# Shaping a nanobody against a bacterial cytochrome c

An arginine stands out at this site on the target, cytochrome c from Cytophagaceae. It offers a positive charge from a loop, on a surface that also includes a proline-rich stretch and parts of helices. The binder is a 121-residue nanobody.

Target sequence: MKTISKFIMTVALGVAAFGFEAKAEDFPADIKPLMQKYTCFACHKVDARLVGPAYKDVAKKKYSVDKIVALIAKPQPSNWPGYPPMAPMTNVPKEDAVKLAKYIISLK

Starting binder sequence: QVQLQESGGGVVGPGGSLRLACAFSGRTSGLLWMAWFRQTPGEERDFVAAIDWSDGSTSYGDFVEGRFTITRDNAKNTVNLQMNFLKPEDTADYYCAAQFRLSPAQLYVYWGQGTQVTVSS

The two are predicted to dock like this:
Amino acid sequence: MKTISKFIMTVALGVAAFGFEAKAEDFPADIKPLMQKYTCFACHKVDARLVGPAYKDVAKKKYSVDKIVALIAKPQPSNWPGYPPMAPMTNVPKEDAVKLAKYIISLK
Amino acid sequence: QVQLQESGGGVVGPGGSLRLACAFSGRTSGLLWMAWFRQTPGEERDFVAAIDWSDGSTSYGDFVEGRFTITRDNAKNTVNLQMNFLKPEDTADYYCAAQFRLSPAQLYVYWGQGTQVTVSS
Repeated sequence: MKTISKFIMTVALGVAAFGFEAKAEDFPADIKPLMQKYTCFACHKVDARLVGPAYKDVAKKKYSVDKIVALIAKPQPSNWPGYPPMAPMTNVPKEDAVKLAKYIISLK
Repeated sequence: QVQLQESGGGVVGPGGSLRLACAFSGRTSGLLWMAWFRQTPGEERDFVAAIDWSDGSTSYGDFVEGRFTITRDNAKNTVNLQMNFLKPEDTADYYCAAQFRLSPAQLYVYWGQGTQVTVSS
């Protein structure tokens, strides 16, 4: 009967530690601080949807850098009908928005 | 500082109805919308419905197809999801979410712990 308790402990440890860590550390060093500063991770992942679309799905739209910069400041929710609307982020400096946009369009 | 608590999940037959509720507490300044998402194990979260906190406008995920209705009760600090014509594919954990503007350049989303909905024949 004590063998069952060992199984339960082992399963719990394995699930909690592994899958979460790998995805959080894939961002380039100059991009991760920007994603944290502007709280991008609260709504977006690179390769899966969360609140908003995956950044890879944004990249598949083939937007220009300038288009993504504009959409950060003034989103168009009609571009993404299966998602809640993204609110405007009007105080992201253009330099930072350009860096984020270049990263997003580079994703495969 | 913000807490969300879902209720109303359960087991229902196909074609049946359930009403989910989400109570929120803590600050309300900066609240933009309340929403429902759903998730099955090993899959991504799917957007179900959202309601704008200022004007009450709503949006829905494509799979809803008019079967669900999101409403709010500002006096009780709750948001509800009326789910009609339920199908086996609606079986999931349903999560309440609330989006806040923390600053002009920072948005954040708080999540509840979820409530299970099971649709079985």

Every structure and outcome here is computed, and none has been measured. Numbering runs sequentially along each chain, without an antibody scheme. Residues belong to the binder unless marked as the target's.

In the starting model, framework residues E44 and D46 form salt bridges with that arginine, target R49. F37, F47 and W111 of the framework join W33 of CDR1 in covering the patch around target V51 and P84. CDR3, the third binding loop, reaches target K37 to A42 and target A87 to N91. Each variant is made from the best design so far, called the incumbent, and compared with it.

## Variant 1

Problem: What do L32→K in CDR1 and Q106→M and Y108→F in CDR3 do to binding?

Solution: They are predicted to weaken it greatly. Originally L32 grazes target A87, Q106 hydrogen-bonds to the backbone of target K37, and Y108 rests on target A42. The variant cannot be placed reliably, so its contacts are unknown and no single change takes the blame. The starting design remains the incumbent.

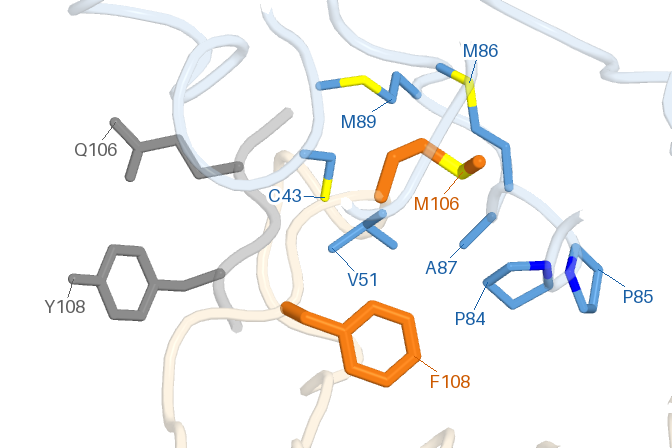
Q106→M and Y108→F are overlaid on the earlier pose near target C43, A87 and M89, with old side chains gray, new ones orange and target residues blue. The close-ups each come from a single predicted structure, whose polar contacts are dashed; some don't hold up in repeat predictions, and the text doesn't count them.

## Variant 2

Problem: Would a variant with A105→S, Q106→R and L107→V, all in CDR3, bind more weakly than the incumbent, or more strongly?

Solution: More strongly, the model predicts. S105 stays against target Y38 and trades contact with target N91 for a backbone-to-backbone hydrogen bond with target T90. R106 and V107 preserve the hydrogen bonds to target K37 and T39, while giving up packing against target Y38 and A87, respectively. The loop may sit better overall, though this variant alone cannot divide the credit. All three changes carry forward.

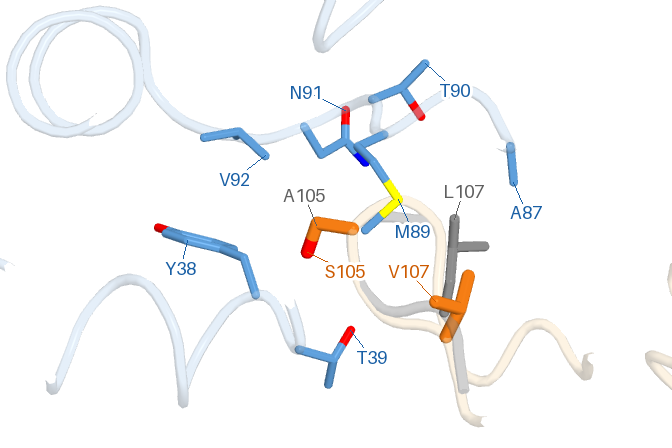
A105→S and L107→V appear among target Y38, T39, M89 and T90.

## Variant 3

Problem: What consequence does R101→Q in CDR3 have for binding?

Solution: Predicted binding becomes weaker. Glutamine still hydrogen-bonds to the backbone of target P88, but S105 loses its bond to target T90 and settles against target N91. Arginine's reach or charge may help position the rest of the loop. R101 stays.

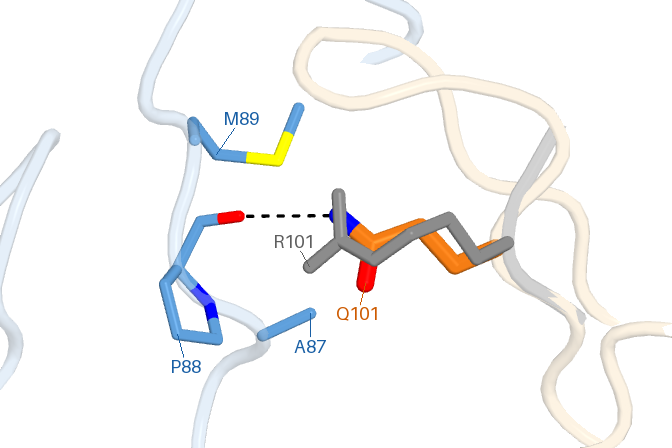
R101→Q is shown by target A87, P88 and M89, with the old binder overlaid on the new pose.

## Variant 4

Problem: What does R101→S do to binding?

Solution: It weakens binding sharply in the prediction, leaving no dependable arrangement of the complex. Serine is polar, but probably too short to reach the backbone of target P88 as arginine does. The incumbent stands.

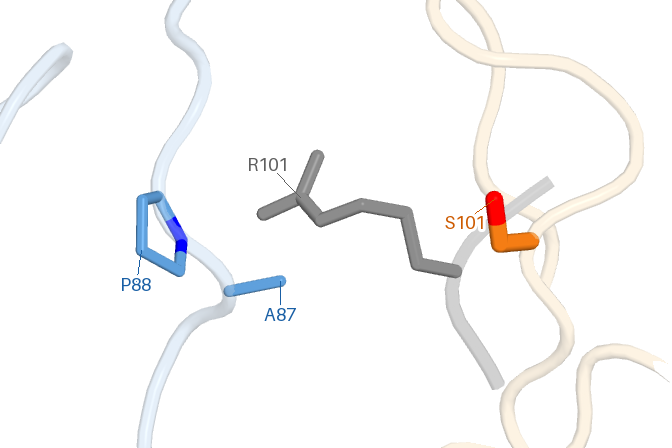
R101→S appears beside target A87 and P88.

## Variant 5

Problem: Would the R106→N variant bind more weakly than the incumbent, or more strongly?

Solution: More weakly, by prediction. Asparagine retains the hydrogen bond to the backbone of target K37 and the contact with target T39, but neighbouring V107 comes away from target M89. The shorter side chain may hold its contacts only by shifting the loop. R106 is kept.

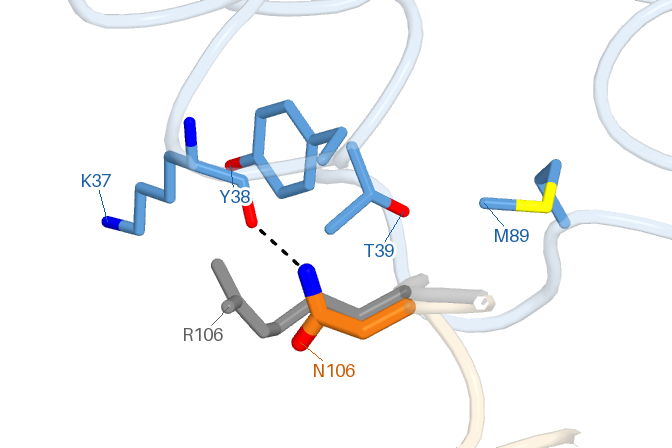
R106→N is shown with target K37, T39 and M89, the old binder overlaid on the new pose.

## Variant 6

Problem: What consequence do W33→F, V107→E and Y108→W have for binding?

Solution: Modelled binding becomes far weaker. In the incumbent, W33 lies against target V51, V107 meets target M89, and Y108 just brushes target A42. The variant has no trustworthy placement. A charged glutamate beside a nonpolar methionine could be costly, but either aromatic change may also contribute. None is kept.

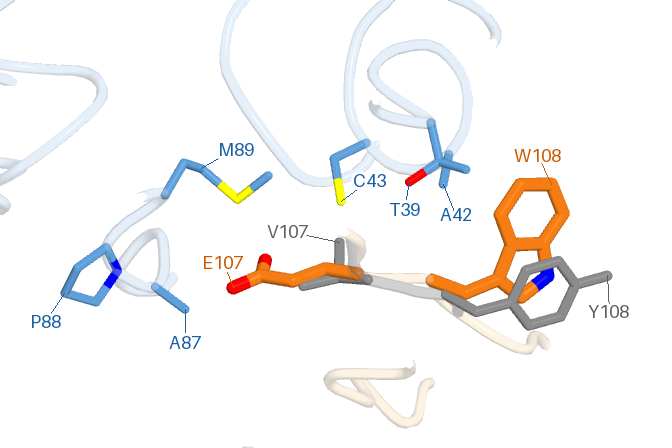
V107→E and Y108→W appear near target T39, A42 and M89.

## Variant 7

Problem: What do R101→Y, V107→W and Y108→F do to binding?

Solution: They are expected to weaken it severely. Rings replace both the arginine that bonds to target P88 and the compact valine beside target M89, while position 108 loses its hydroxyl. Crowding is plausible, but the new contacts are too uncertain to confirm it. The incumbent is unchanged.

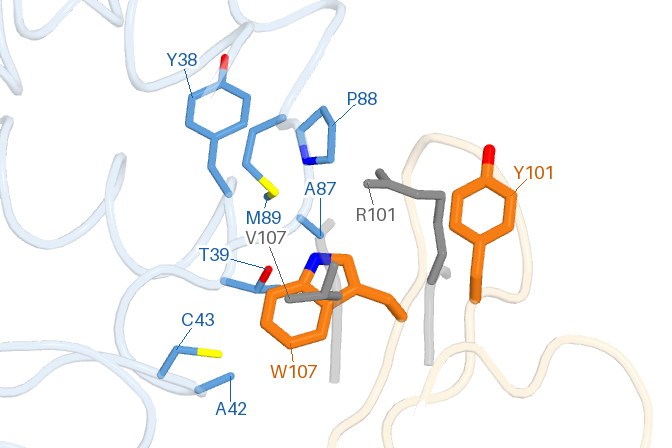
V107→W and R101→Y are overlaid on the earlier pose near target T39, P88 and M89.

## Variant 8

Problem: Would a variant with P104→L in CDR3 bind more weakly than the incumbent, or more strongly?

Solution: Probably neither; the predictions are roughly equal. Leucine preserves proline's backbone-to-backbone bond with target T90 and its contact with target N91. Other hydrogen bonds to target T90, from positions 104 and 105, disappear, while S105 gains contact with target N91. Proline's ring seems dispensable, but with no gain from replacing it, P104 stays.

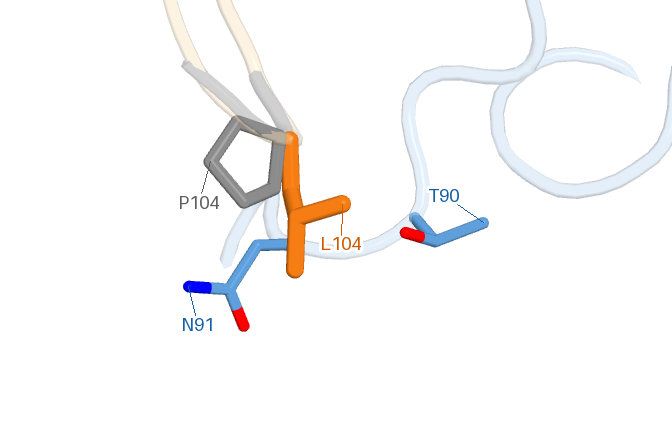
P104→L appears beside target T90 and N91.

## Variant 9

Problem: What consequence does V107→F have for binding?

Solution: Computed binding becomes much weaker, and the binder finds no convincing position. Valine's backbone hydrogen-bonds to target T39 while its side chain nestles against target M89. A rigid phenyl ring probably needs more room than this arrangement allows. V107 remains.

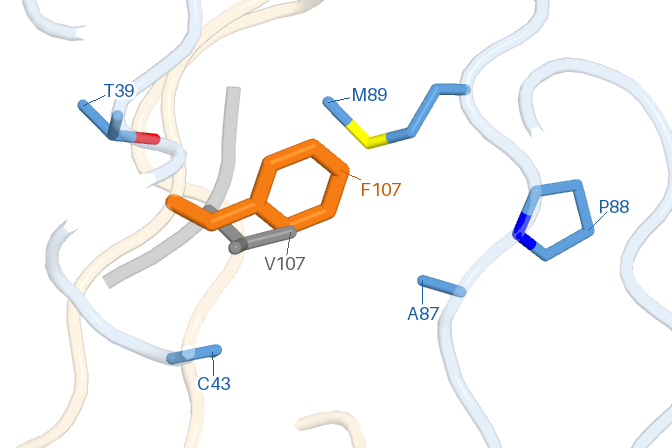
V107→F is shown among target T39, C43, A87 and M89.

## Variant 10

Problem: What does P104→I do to binding?

Solution: It greatly weakens predicted binding. Isoleucine still touches target N91, but positions 104 and 105 both lose their hydrogen bonds to target T90. Since the equally large leucine is tolerated, shape is the likely cause: isoleucine branches right next to the backbone and may prevent it from lining up with the target's. P104 is retained.

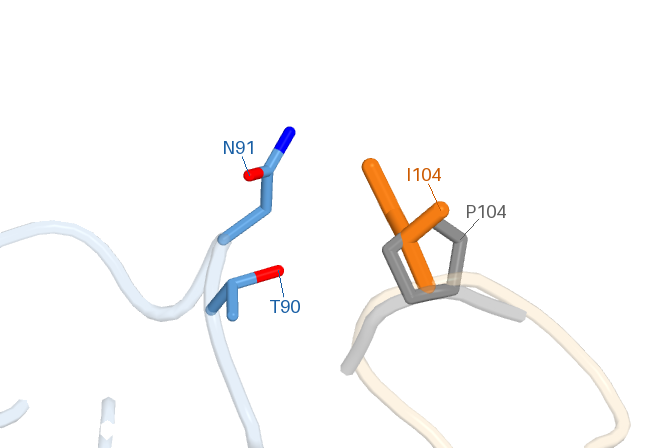
P104→I appears beside target T90 and N91.

## Variant 11

Problem: Would a variant with W33→Y, S59→D and S105→Y bind more weakly than the incumbent, or more strongly?

Solution: Far more weakly, the model suggests. Beforehand, W33 contacts target V51, S59 in CDR2 skims target P84 and P85, and S105 fits against target Y38. Tyrosine might overfill position 105, and aspartate would find no countercharge on the prolines. Without a credible structure, these effects cannot be separated. All three changes are dropped.

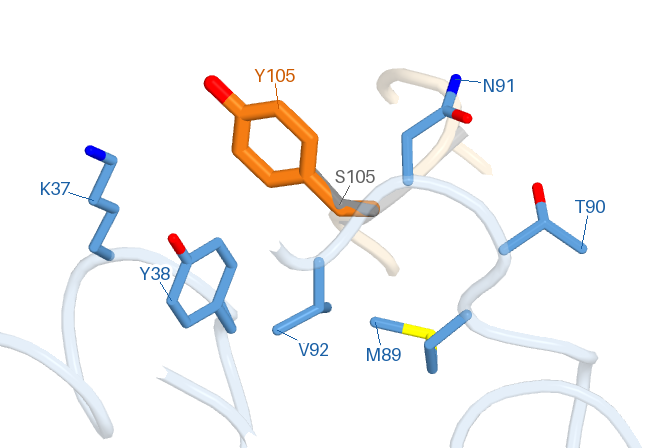
S105→Y is shown near target Y38, T90 and N91.

## Variant 12

Problem: What consequence does S105→A, a return to the starting residue, have for binding?

Solution: Binding is predicted to become weaker. Alanine touches target Y38 and N91, but the backbone-to-backbone bonds from positions 104 and 105 to target T90 are lost. This isolates a benefit of serine from variant 2. Because those bonds involve the main chain, serine probably acts by influencing the loop's shape. S105 stays.

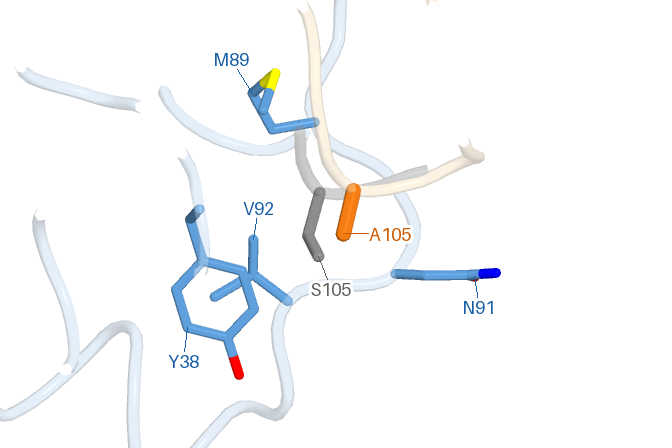
S105→A appears by target Y38, M89 and N91, with the old binder overlaid on the new pose.

## Variant 13

Problem: What does V107→L, another return to the starting residue, do to binding?

Solution: It weakens binding in the model. Leucine keeps the contacts with target T39 and M89 and adds target A87, while Y108 settles onto target A42. These contacts do not explain the loss, a reminder that more touching need not mean a better fit. V107 is kept.

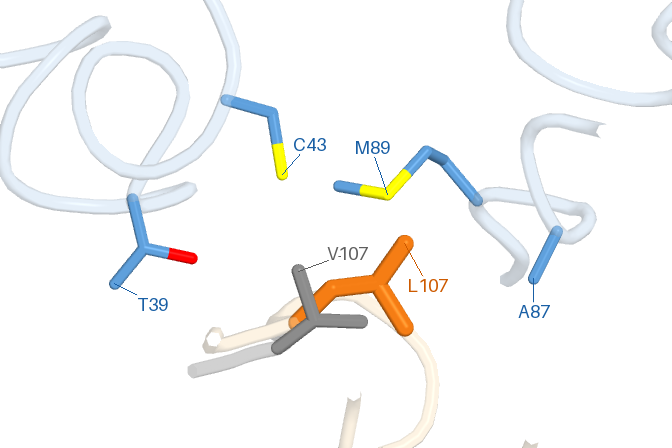
V107→L is shown among target T39, C43, A87 and M89.

## Variant 14

Problem: Would the R101→L variant bind more weakly than the incumbent, or more strongly?

Solution: Much more weakly, by prediction, with no reliable complex. Leucine's side chain cannot donate a hydrogen bond to the backbone of target P88. Together with the glutamine and serine results, this suggests that position 101 needs both length and a donor group. R101 remains.

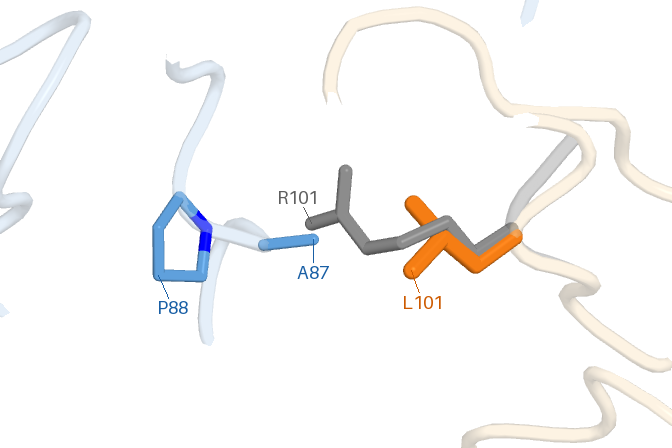
R101→L is overlaid on the earlier pose beside target A87 and P88.

## Variant 15

Problem: What consequence do S59→D, P104→F and S105→I have for binding?

Solution: Expected binding becomes far weaker, and the binder's position is uncertain. Bulkier residues replace the pair whose backbones bond to target T90, and a charge arrives near target P84 and P85. Disturbed backbone pairing is a reasonable guess, but none of these changes is tested alone. The incumbent holds.

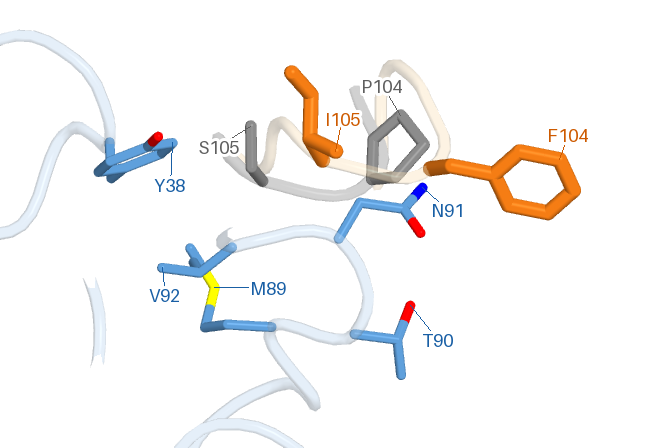
S105→I and P104→F appear near target Y38, T90 and N91.

## Variant 16

Problem: What do R101→F, P104→A and V107→M do to binding?

Solution: They weaken computed binding drastically, and no clear docking emerges. Phenylalanine cannot reproduce arginine's bond to target P88, alanine frees the backbone near target T90, and methionine lengthens the side chain facing target M89. The change at 101 might suffice, judging from earlier variants, but the shares are unknown. None carries forward.

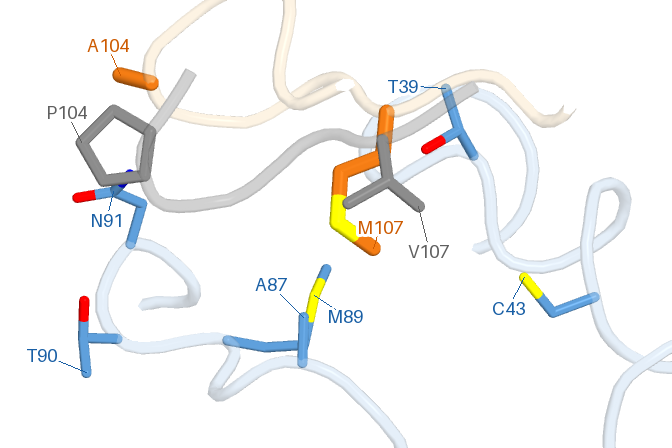
V107→M and P104→A are shown with target T39, M89, T90 and N91.

## Variant 17

Problem: Would the R106→L variant bind more weakly than the incumbent, or more strongly?

Solution: Far more weakly, according to the model, which cannot settle on a placement. Arginine, glutamine and asparagine at this position all hydrogen-bond to the backbone of target K37. Leucine's side chain has no donor, which probably explains why it fares worse than asparagine. R106 stays.

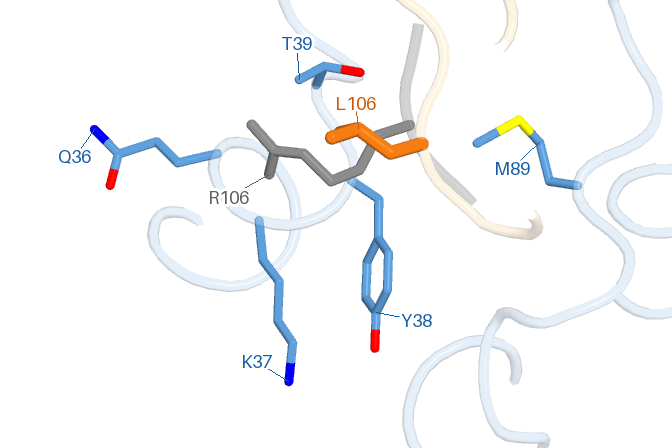
R106→L appears near target Q36, K37, Y38 and T39.

## Variant 18

Problem: What consequence does Q99→L in CDR3 have for binding?

Solution: Predicted binding becomes stronger. Glutamine only grazes target C43 and A87, and leucine only target A87, so direct packing explains little. Elsewhere, W33 gains a hydrogen bond to the backbone of target P85. Leucine may help indirectly, by altering how that tryptophan sits. The change is adopted.

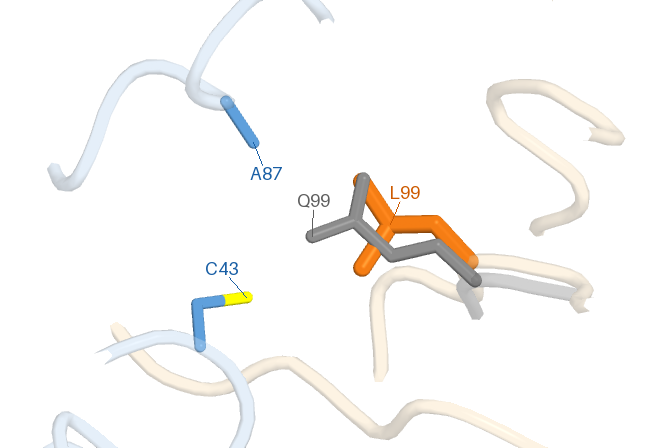
Q99→L is shown beside target C43 and A87.

## What this target wants

The best design overall is variant 18, which carries Q99→L, A105→S, Q106→R and L107→V. It is predicted to bind far better than the starting design, with moderate confidence in its modelled interface.

Final binder sequence: QVQLQESGGGVVGPGGSLRLACAFSGRTSGLLWMAWFRQTPGEERDFVAAIDWSDGSTSYGDFVEGRFTITRDNAKNTVNLQMNFLKPEDTADYYCAALFRLSPSRVYVYWGQGTQVTVSS

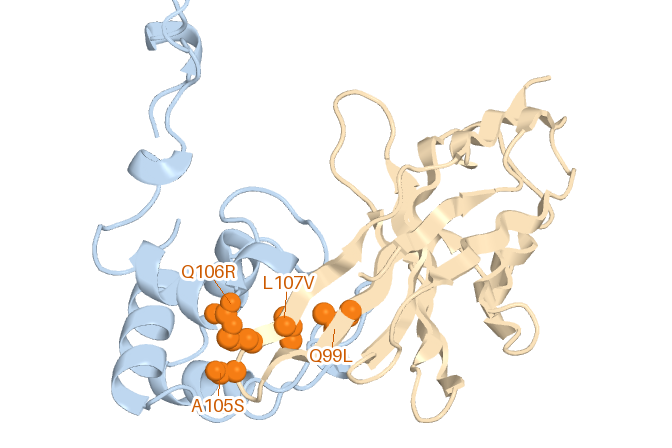
The whole final complex shows the target in pale blue and the binder in pale orange, with side chains that differ from the start as orange spheres.

The predictions favor a binder that keeps E44 and D46 at target R49, and the aromatic W33, F37, F47 and W111 around target V51 and P84. These contacts appear in both the starting and final models, though no variant tests them individually.

In CDR3, the predictions favor hydrogen bonds to the target's backbone. Positions 101 and 106 do best with long donor side chains, arginine among those tried, reaching target P88 and K37. Proline or leucine at 104 and serine at 105 support backbone pairing with target T90. Compact valine suits position 107 beside target M89, and leucine is preferred to glutamine at 99.

The choices to avoid, as modelled, are short or nonpolar side chains at 101 and 106, isoleucine at 104, alanine at 105, and bulkier residues at 107, especially an aromatic ring.